# Substitutions in a nanobody against a CHCH domain-containing protein

The target is a CHCH domain-containing protein from Euteleostomi.

Target sequence: MASPSPHDRSRKDDEDDPVEQMISRTGCAELHYAVQECMAEHQDWRVCQNQVQTFKDCMMSFQKARKEQLIKQRSASTESSPS

Starting nanobody, numbered sequentially along the chain: QVQLVESGGGLVQPRGSLRLSCAASGFTFPPIWTSWYRQAPGKEREMVSTILAIGGPTNYSDSVKGRFTISRDNAKNTVYLHMNSLKPEDTAVYYCNAFSLGLDPWGQGTQVTVSS

Here is the predicted structure of the unmutated complex.
Amino acid sequence: MASPSPHDRSRKDDEDDPVEQMISRTGCAELHYAVQECMAEHQDWRVCQNQVQTFKDCMMSFQKARKEQLIKQRSASTESSPS
Amino acid sequence: QVQLVESGGGLVQPRGSLRLSCAASGFTFPPIWTSWYRQAPGKEREMVSTILAIGGPTNYSDSVKGRFTISRDNAKNTVYLHMNSLKPEDTAVYYCNAFSLGLDPWGQGTQVTVSS
Repeated sequence: MASPSPHDRSRKDDEDDPVEQMISRTGCAELHYAVQECMAEHQDWRVCQNQVQTFKDCMMSFQKARKEQLIKQRSASTESSPS
Repeated sequence: QVQLVESGGGLVQPRGSLRLSCAASGFTFPPIWTSWYRQAPGKEREMVSTILAIGGPTNYSDSVKGRFTISRDNAKNTVYLHMNSLKPEDTAVYYCNAFSLGLDPWGQGTQVTVSS
């Protein structure tokens, strides 16, 4: 029987969920809120698929940009300072 | 490499119970949501239940409400589907799907067979 943990109140400022923190840094947080609001209102994942897809598209774009940035950083490190 | 591995399927009698597990590995961040789907022979894959990492209620298809419960253990990076009062109609391959950081992988599936 799972019981609520002392950290069940993840909306506290200093104990934010790592997933929430990651989403906040992506620029997709508003779209994530839209998914949460849809689920709270309808309680039906199938009804919320427009919001889900819009959020997924944002996160996939973020991941693509992040991969491109990491590739550029590797190239810059190789050119500027051989170790 | 991100992976989802389902387990806990098997042969069970009607009105029996099973607990399916969906263990996630290789994710840089925990999945933002995890869903269970199932596919019976000759049928389309259908959603069974979804759990969000943050906020929002759990969700169940009408055919399993009151009998199945989805739950999550963050320490183990595992999502469970507790299946009670099983019926022959629940016979299917059960798949988990998750979404994290722009990836939405599927597991390989675990067979659940309910026979009298």

All structures and outcomes here are computed, so "better" and "worse" describe a predicted interface that no experiment has tested.

1. What happens when the binder takes W33->L in CDR1, with L101->F and D104->N in CDR3? The calculation strongly disfavors the trio and cannot place the variant reliably. In the starting design, W33 lies against the target's W45, V52, F55 and K56, L101 touches its M22, and D104 forms a salt bridge with its K56. Losing both a broad ring and a charge pair could be costly, though the effects cannot be separated.

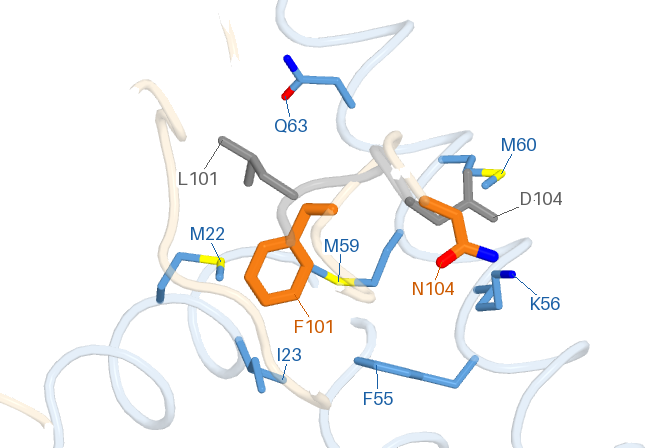
L101->F and D104->N laid onto the earlier pose near target M22, F55 and K56, with old side chains gray, new ones orange and target residues blue. Only one of the repeated predictions is pictured each time, with dashes for its possible hydrogen bonds; only those that persist from model to model count as bonds in the text.

2. How does the starting design respond to F29->I and P31->S in CDR1, plus G102->S in CDR3? These substitutions are expected to hurt badly, and no dependable pose emerges. The original F29 rests on target M22, P31 has no lasting contact, and G102 only grazes target M59, M60 and Q63. Proline and glycine influence backbone shape, so the cost may lie partly in the loops themselves.

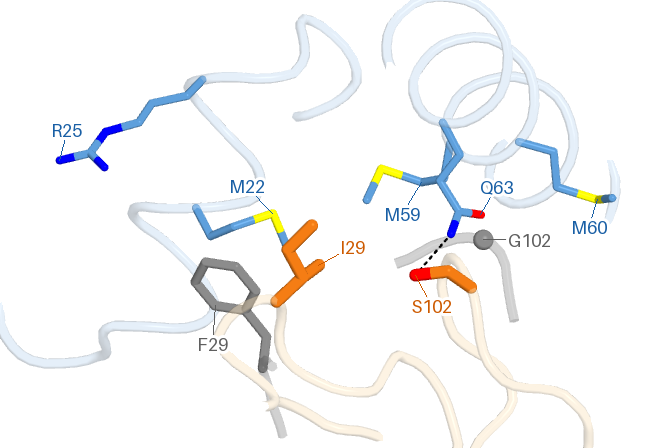
F29->I and G102->S, with target M22, R25, M59 and Q63.

3. What about I32->M in CDR1 together with L101->F? The pair is disfavored by the calculation. Binder position 32 keeps target I23 and F55 but trades M22 for M59, while F101 keeps M22 and adds M59 and F62. In CDR2, P57 loses target Q43. The larger ring reaches more of the target, so the contacts alone do not explain the decline.

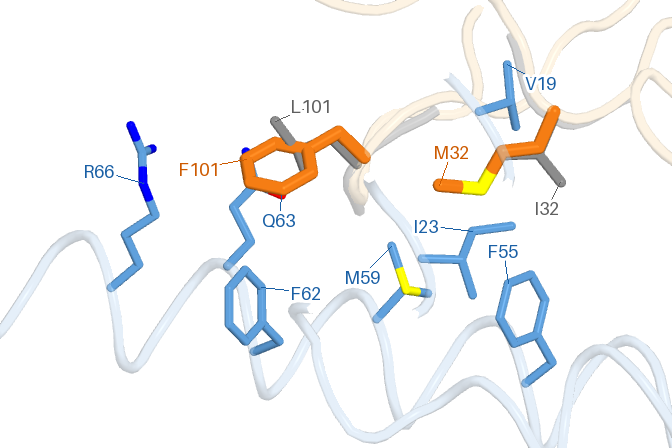
I32->M and L101->F, with target I23, F55, M59 and F62.

4. Suppose CDR3 takes F99->Y and L101->W: what follows? The combination is expected to hurt. Binder F99 contacts target F55, K56 and M59, and tyrosine keeps only the first two. W101 extends from target M22 to T26, M59, F62 and Q63, with a backbone hydrogen bond to Q63. Binder L52 gains target Q36, while P57 again loses Q43. A wider footprint need not make a better fit.

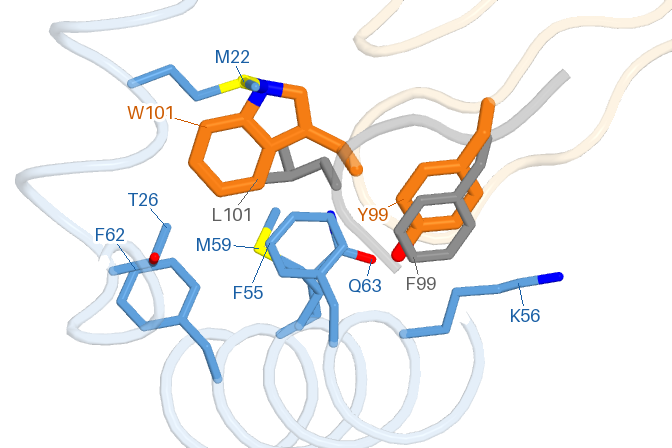
L101->W and F99->Y, with target M22, F55, K56, M59 and F62.

5. Where do L52->E and N59->M in CDR2, joined by F99->W, take the design? They are heavily disfavored, leaving the pose uncertain. Binder L52 and N59 both normally touch target M39 and W45, and N59 also hydrogen-bonds to the W45 backbone. Glutamate would bring charge to a greasy patch, methionine cannot supply that side-chain bond, and tryptophan may crowd position 99.

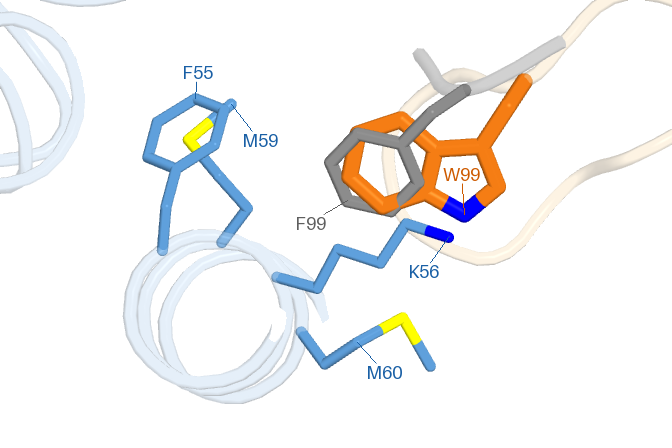
F99->W, with target F55, K56, M59 and M60.

6. What comes of P30->R in CDR1 with F99->I and L101->M? A large loss is predicted, with no trustworthy placement. Binder P30 ordinarily meets target V19, a small nonpolar partner that offers little to a charged arginine. Isoleucine also removes the flat ring that position 99 presents to target F55. Either could matter, as could the methionine replacing the leucine beside target M22.

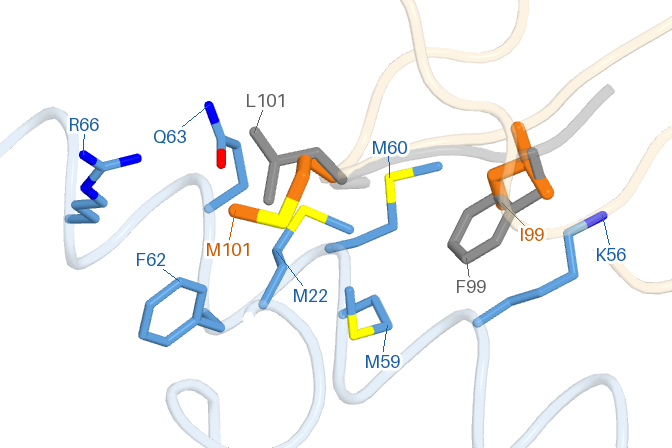
L101->M and F99->I, with target M22, K56, M59 and F62.

7. How do two charged substitutions, N59->R and F99->E, fare? The calculation weighs heavily against them and settles on no clear pose. Binder N59 sits beside target D44, which might seem to invite arginine, but its other neighbors are M39 and W45. Glutamate at 99 might likewise pair with target K56, yet gives up ring contact with F55 and M59. A nearby opposite charge may not repay lost packing.

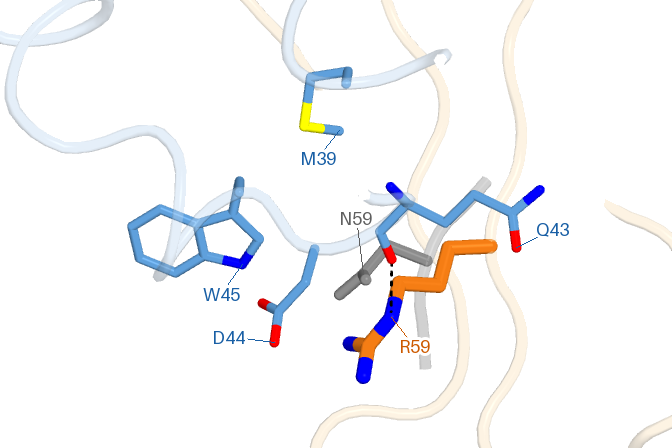
N59->R, with target M39, Q43, D44 and W45.

8. And if CDR1 takes P30->Y and W33->E? This is expected to hurt greatly, and the binder's position becomes unresolved. Tyrosine replaces the compact proline beside target V19. Glutamate replaces the ring spanning target W45, V52, F55 and K56, and burying an acid on that mostly hydrophobic surface is a plausible penalty.

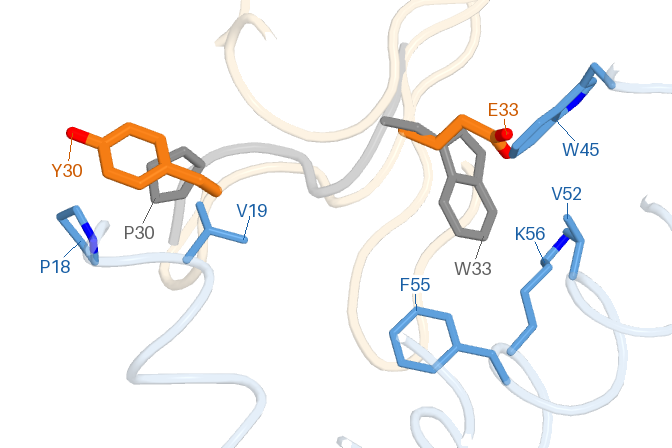
W33->E and P30->Y laid onto the earlier pose, with target V19, W45, V52 and F55.

9. What is the effect of F29->Y, L101->Y and, also in CDR3, L103->G? The calculation favors this set, and all three carry forward into a new running best. Binder Y29 keeps target M22, adds P18 and hydrogen-bonds to R25. Y101 keeps M22, adds F62 and Q63, and bonds to Q63 through its backbone. Position 103 has no stable contact before or after. Tyrosine plausibly suits places where nonpolar and polar residues meet, but no single substitution can claim the gain.

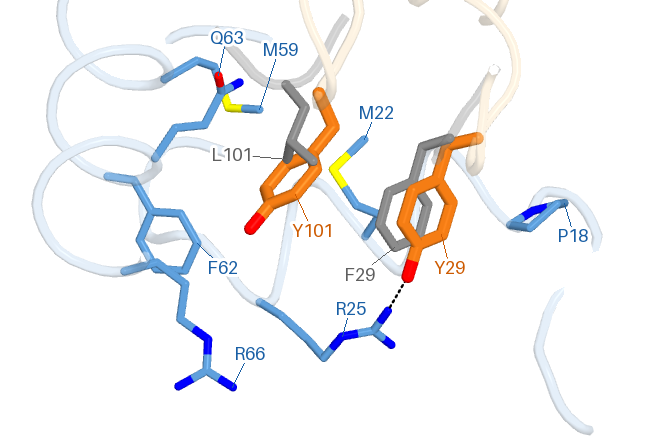
L101->Y and F29->Y, with target P18, M22, R25, F62 and Q63.

10. What do I54->S in CDR2, G102->K and D104->N do to this running best? Together they are strongly disfavored. Binder I54 contacts target D17, V19, E20 and H32, with a backbone hydrogen bond to Q36, whereas serine retains only E20 and a bond to Q36. Like the glycine, K102 merely brushes target Q63. Position 104 loses its faint contact with target K56 and M60, and Y101 loses its packing against Q63.

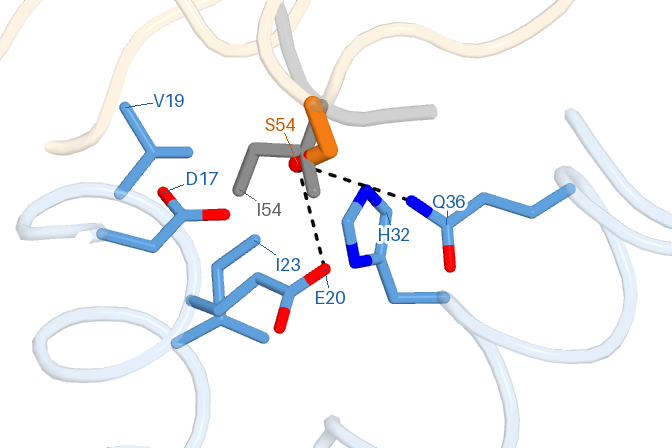
I54->S, with target D17, V19, E20, H32 and Q36.

11. What if only I54->S and D104->N are made? They are expected to hurt, though less than the trio. Binder S54 just skims target D17 and Q36. N104 and the backbone of S100 gain hydrogen bonds to target Q63, Y101 trades Q63 for T26 and R66, and P57 loses A40. The new bonds apparently fail to offset the losses, which include isoleucine's broad contact.

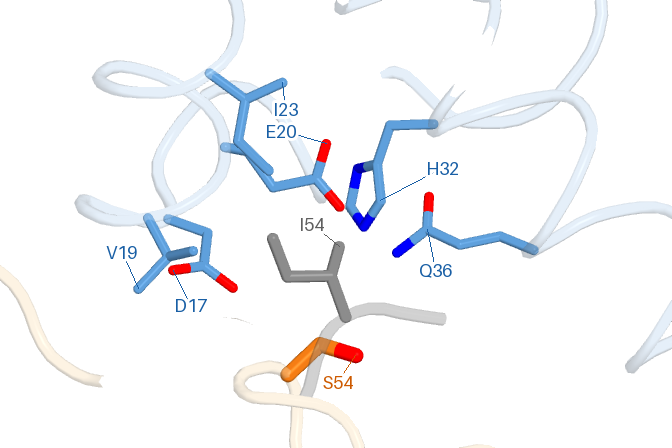
I54->S, with target D17, V19, H32 and Q36.

12. And G102->K with D104->N, leaving I54 in place? This pair is also disfavored, again less than the trio. Binder K102 stays marginal at target Q63, and N104 grazes M60 and Q63 instead of K56 and M60. Y101 gains contact and a hydrogen bond with target R66, while P57 loses A40. Adding I54->S or G102->K to the other two therefore deepens the predicted loss, but D104->N is never isolated.

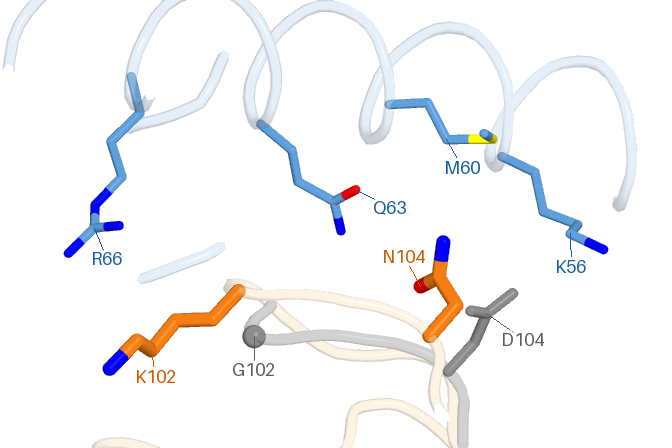
D104->N and G102->K, with target K56, M60, Q63 and R66.

13. How does the running best take W33->Q, L52->I and F99->Y? The calculation rates it far lower and finds no convincing pose. Binder W33 and F99 share target F55 and K56, while L52 touches M39 and W45. The substitutions at 52 and 99 are chemically modest, making the lost tryptophan a reasonable suspect, consistent with trials 1 and 8.

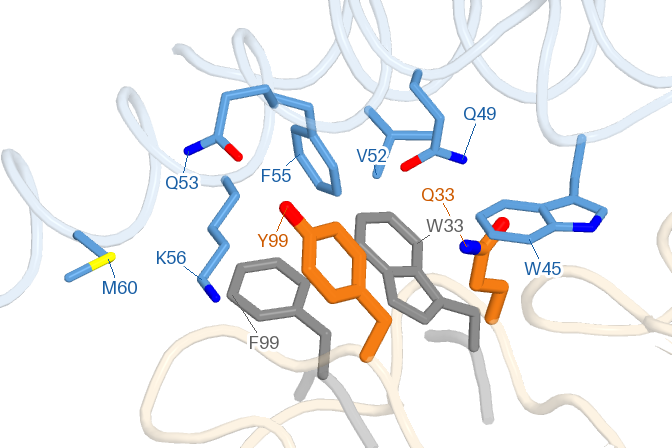
F99->Y and W33->Q, with target W45, V52, F55 and K56.

14. What results from I54->Y, G55->A and N59->L, all in CDR2? They are expected to hurt severely, with no reliable docking. Tyrosine may be too bulky for isoleucine's place among target V19, E20 and H32. Binder G55 only brushes target Q36, though alanine could strain the loop, and leucine lacks the amide with which N59 bonds to the target's W45 backbone.

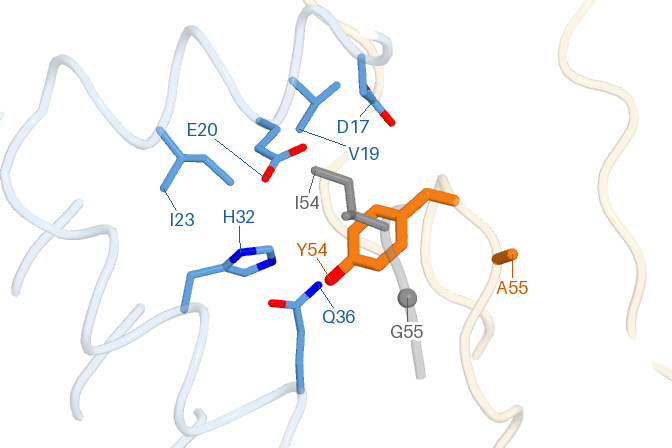
I54->Y and G55->A laid onto the earlier pose, with target V19, E20, H32 and Q36.

15. Where does P57->I with F99->D lead? It is sharply disfavored, and the complex is left ill-defined. Binder P57 lies against target M39, A40 and Q43, and F99 covers F55, K56, M59 and M60. Aspartate would put a short, charged group on that largely oily helix face, which may mask whatever isoleucine does at 57.

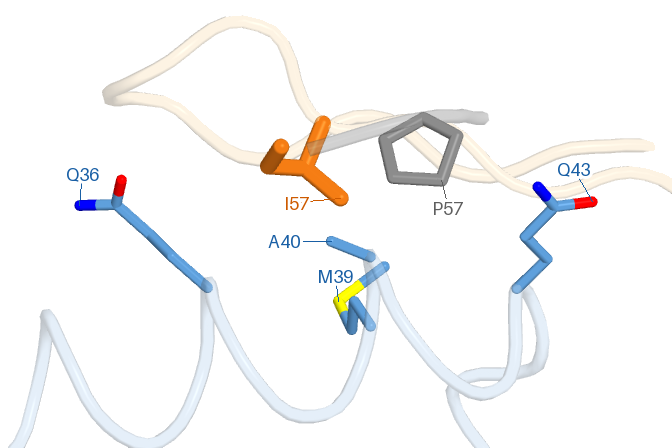
P57->I, with target Q36, M39, A40 and Q43.

16. What about L52->F paired with P57->M? These are expected to help, and both enter the running best. Binder F52 keeps target M39 and exchanges W45 for V35, while M57 keeps M39 and A40 and exchanges Q43 for Q36. Binder N59 loses its hydrogen bond to the W45 backbone. A ring and a flexible nonpolar chain may fit the helix around target M39 more snugly, although their shares of the gain are unknown.

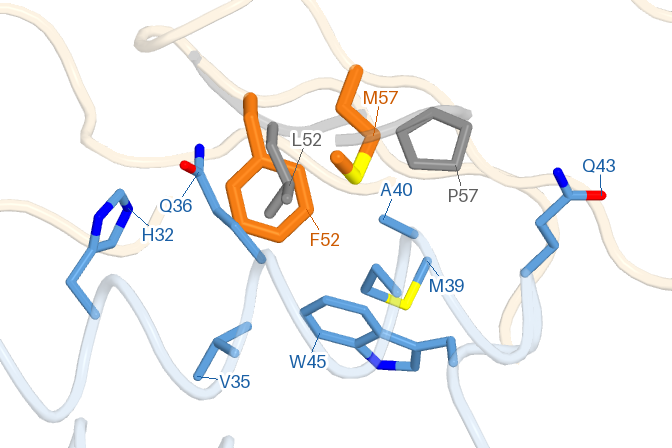
L52->F and P57->M, with target V35, Q36, M39 and A40.

17. How does that design handle G55->V and G102->K? The calculation strongly disfavors them and yields no secure pose. Binder G55 has no persistent target contact, whereas the backbone of G102 now hydrogen-bonds to target Q63. Glycine allows backbone angles that other residues resist, so either substitution could distort its loop.

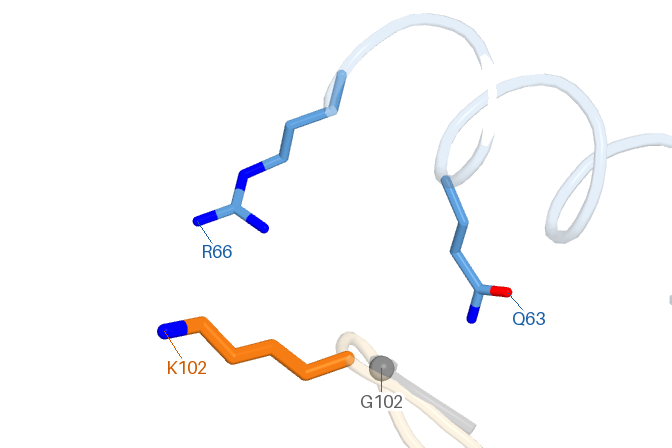
G102->K, with target Q63 and R66.

The overall best is the design from trial 16, carrying F29->Y, L52->F, P57->M, L101->Y and L103->G. It is favored over the start, and its predicted interface is moderately confident.

Final sequence: QVQLVESGGGLVQPRGSLRLSCAASGFTYPPIWTSWYRQAPGKEREMVSTIFAIGGMTNYSDSVKGRFTISRDNAKNTVYLHMNSLKPEDTAVYYCNAFSYGGDPWGQGTQVTVSS

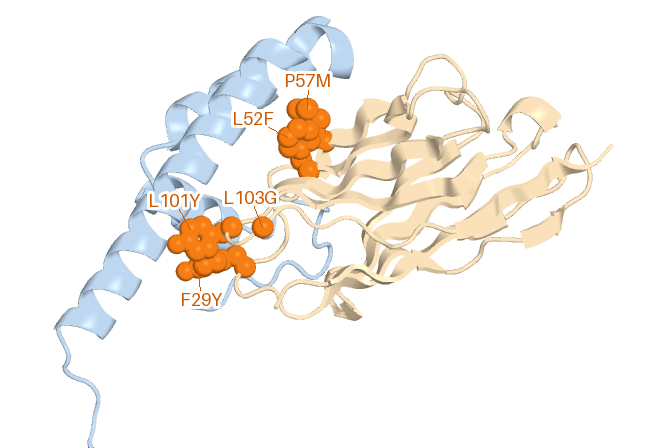
The whole final complex, with the target pale blue, the binder pale orange and side chains that differ from the start as orange spheres.

The predictions favor a binder that covers this target's hydrophobic helix surfaces with aromatic and other nonpolar side chains. Binder W33 and F99 supply rings over the target's W45, V52, F55, K56, M59 and M60. Around target V19, M22 and I23, the favored set is compact P30, branched I32 and I54, and tyrosines at 29 and 101, with Y101 also reaching F62 and Q63. Near target V35, M39 and A40, it is F52 with M57. Hydrogen bonds complete the modelled fit, joining the binder's I54 and G102 backbones to target Q36 and Q63, and N59 to the target's Q43 backbone.

The calculation disfavors every variant that replaces W33, F99, I54, N59 or D104, or the glycines at 55 and 102, though each such variant carries several substitutions. The pattern argues against putting charge on the nonpolar patches, shrinking the central rings, or assuming that extra contacts alone will improve predicted binding.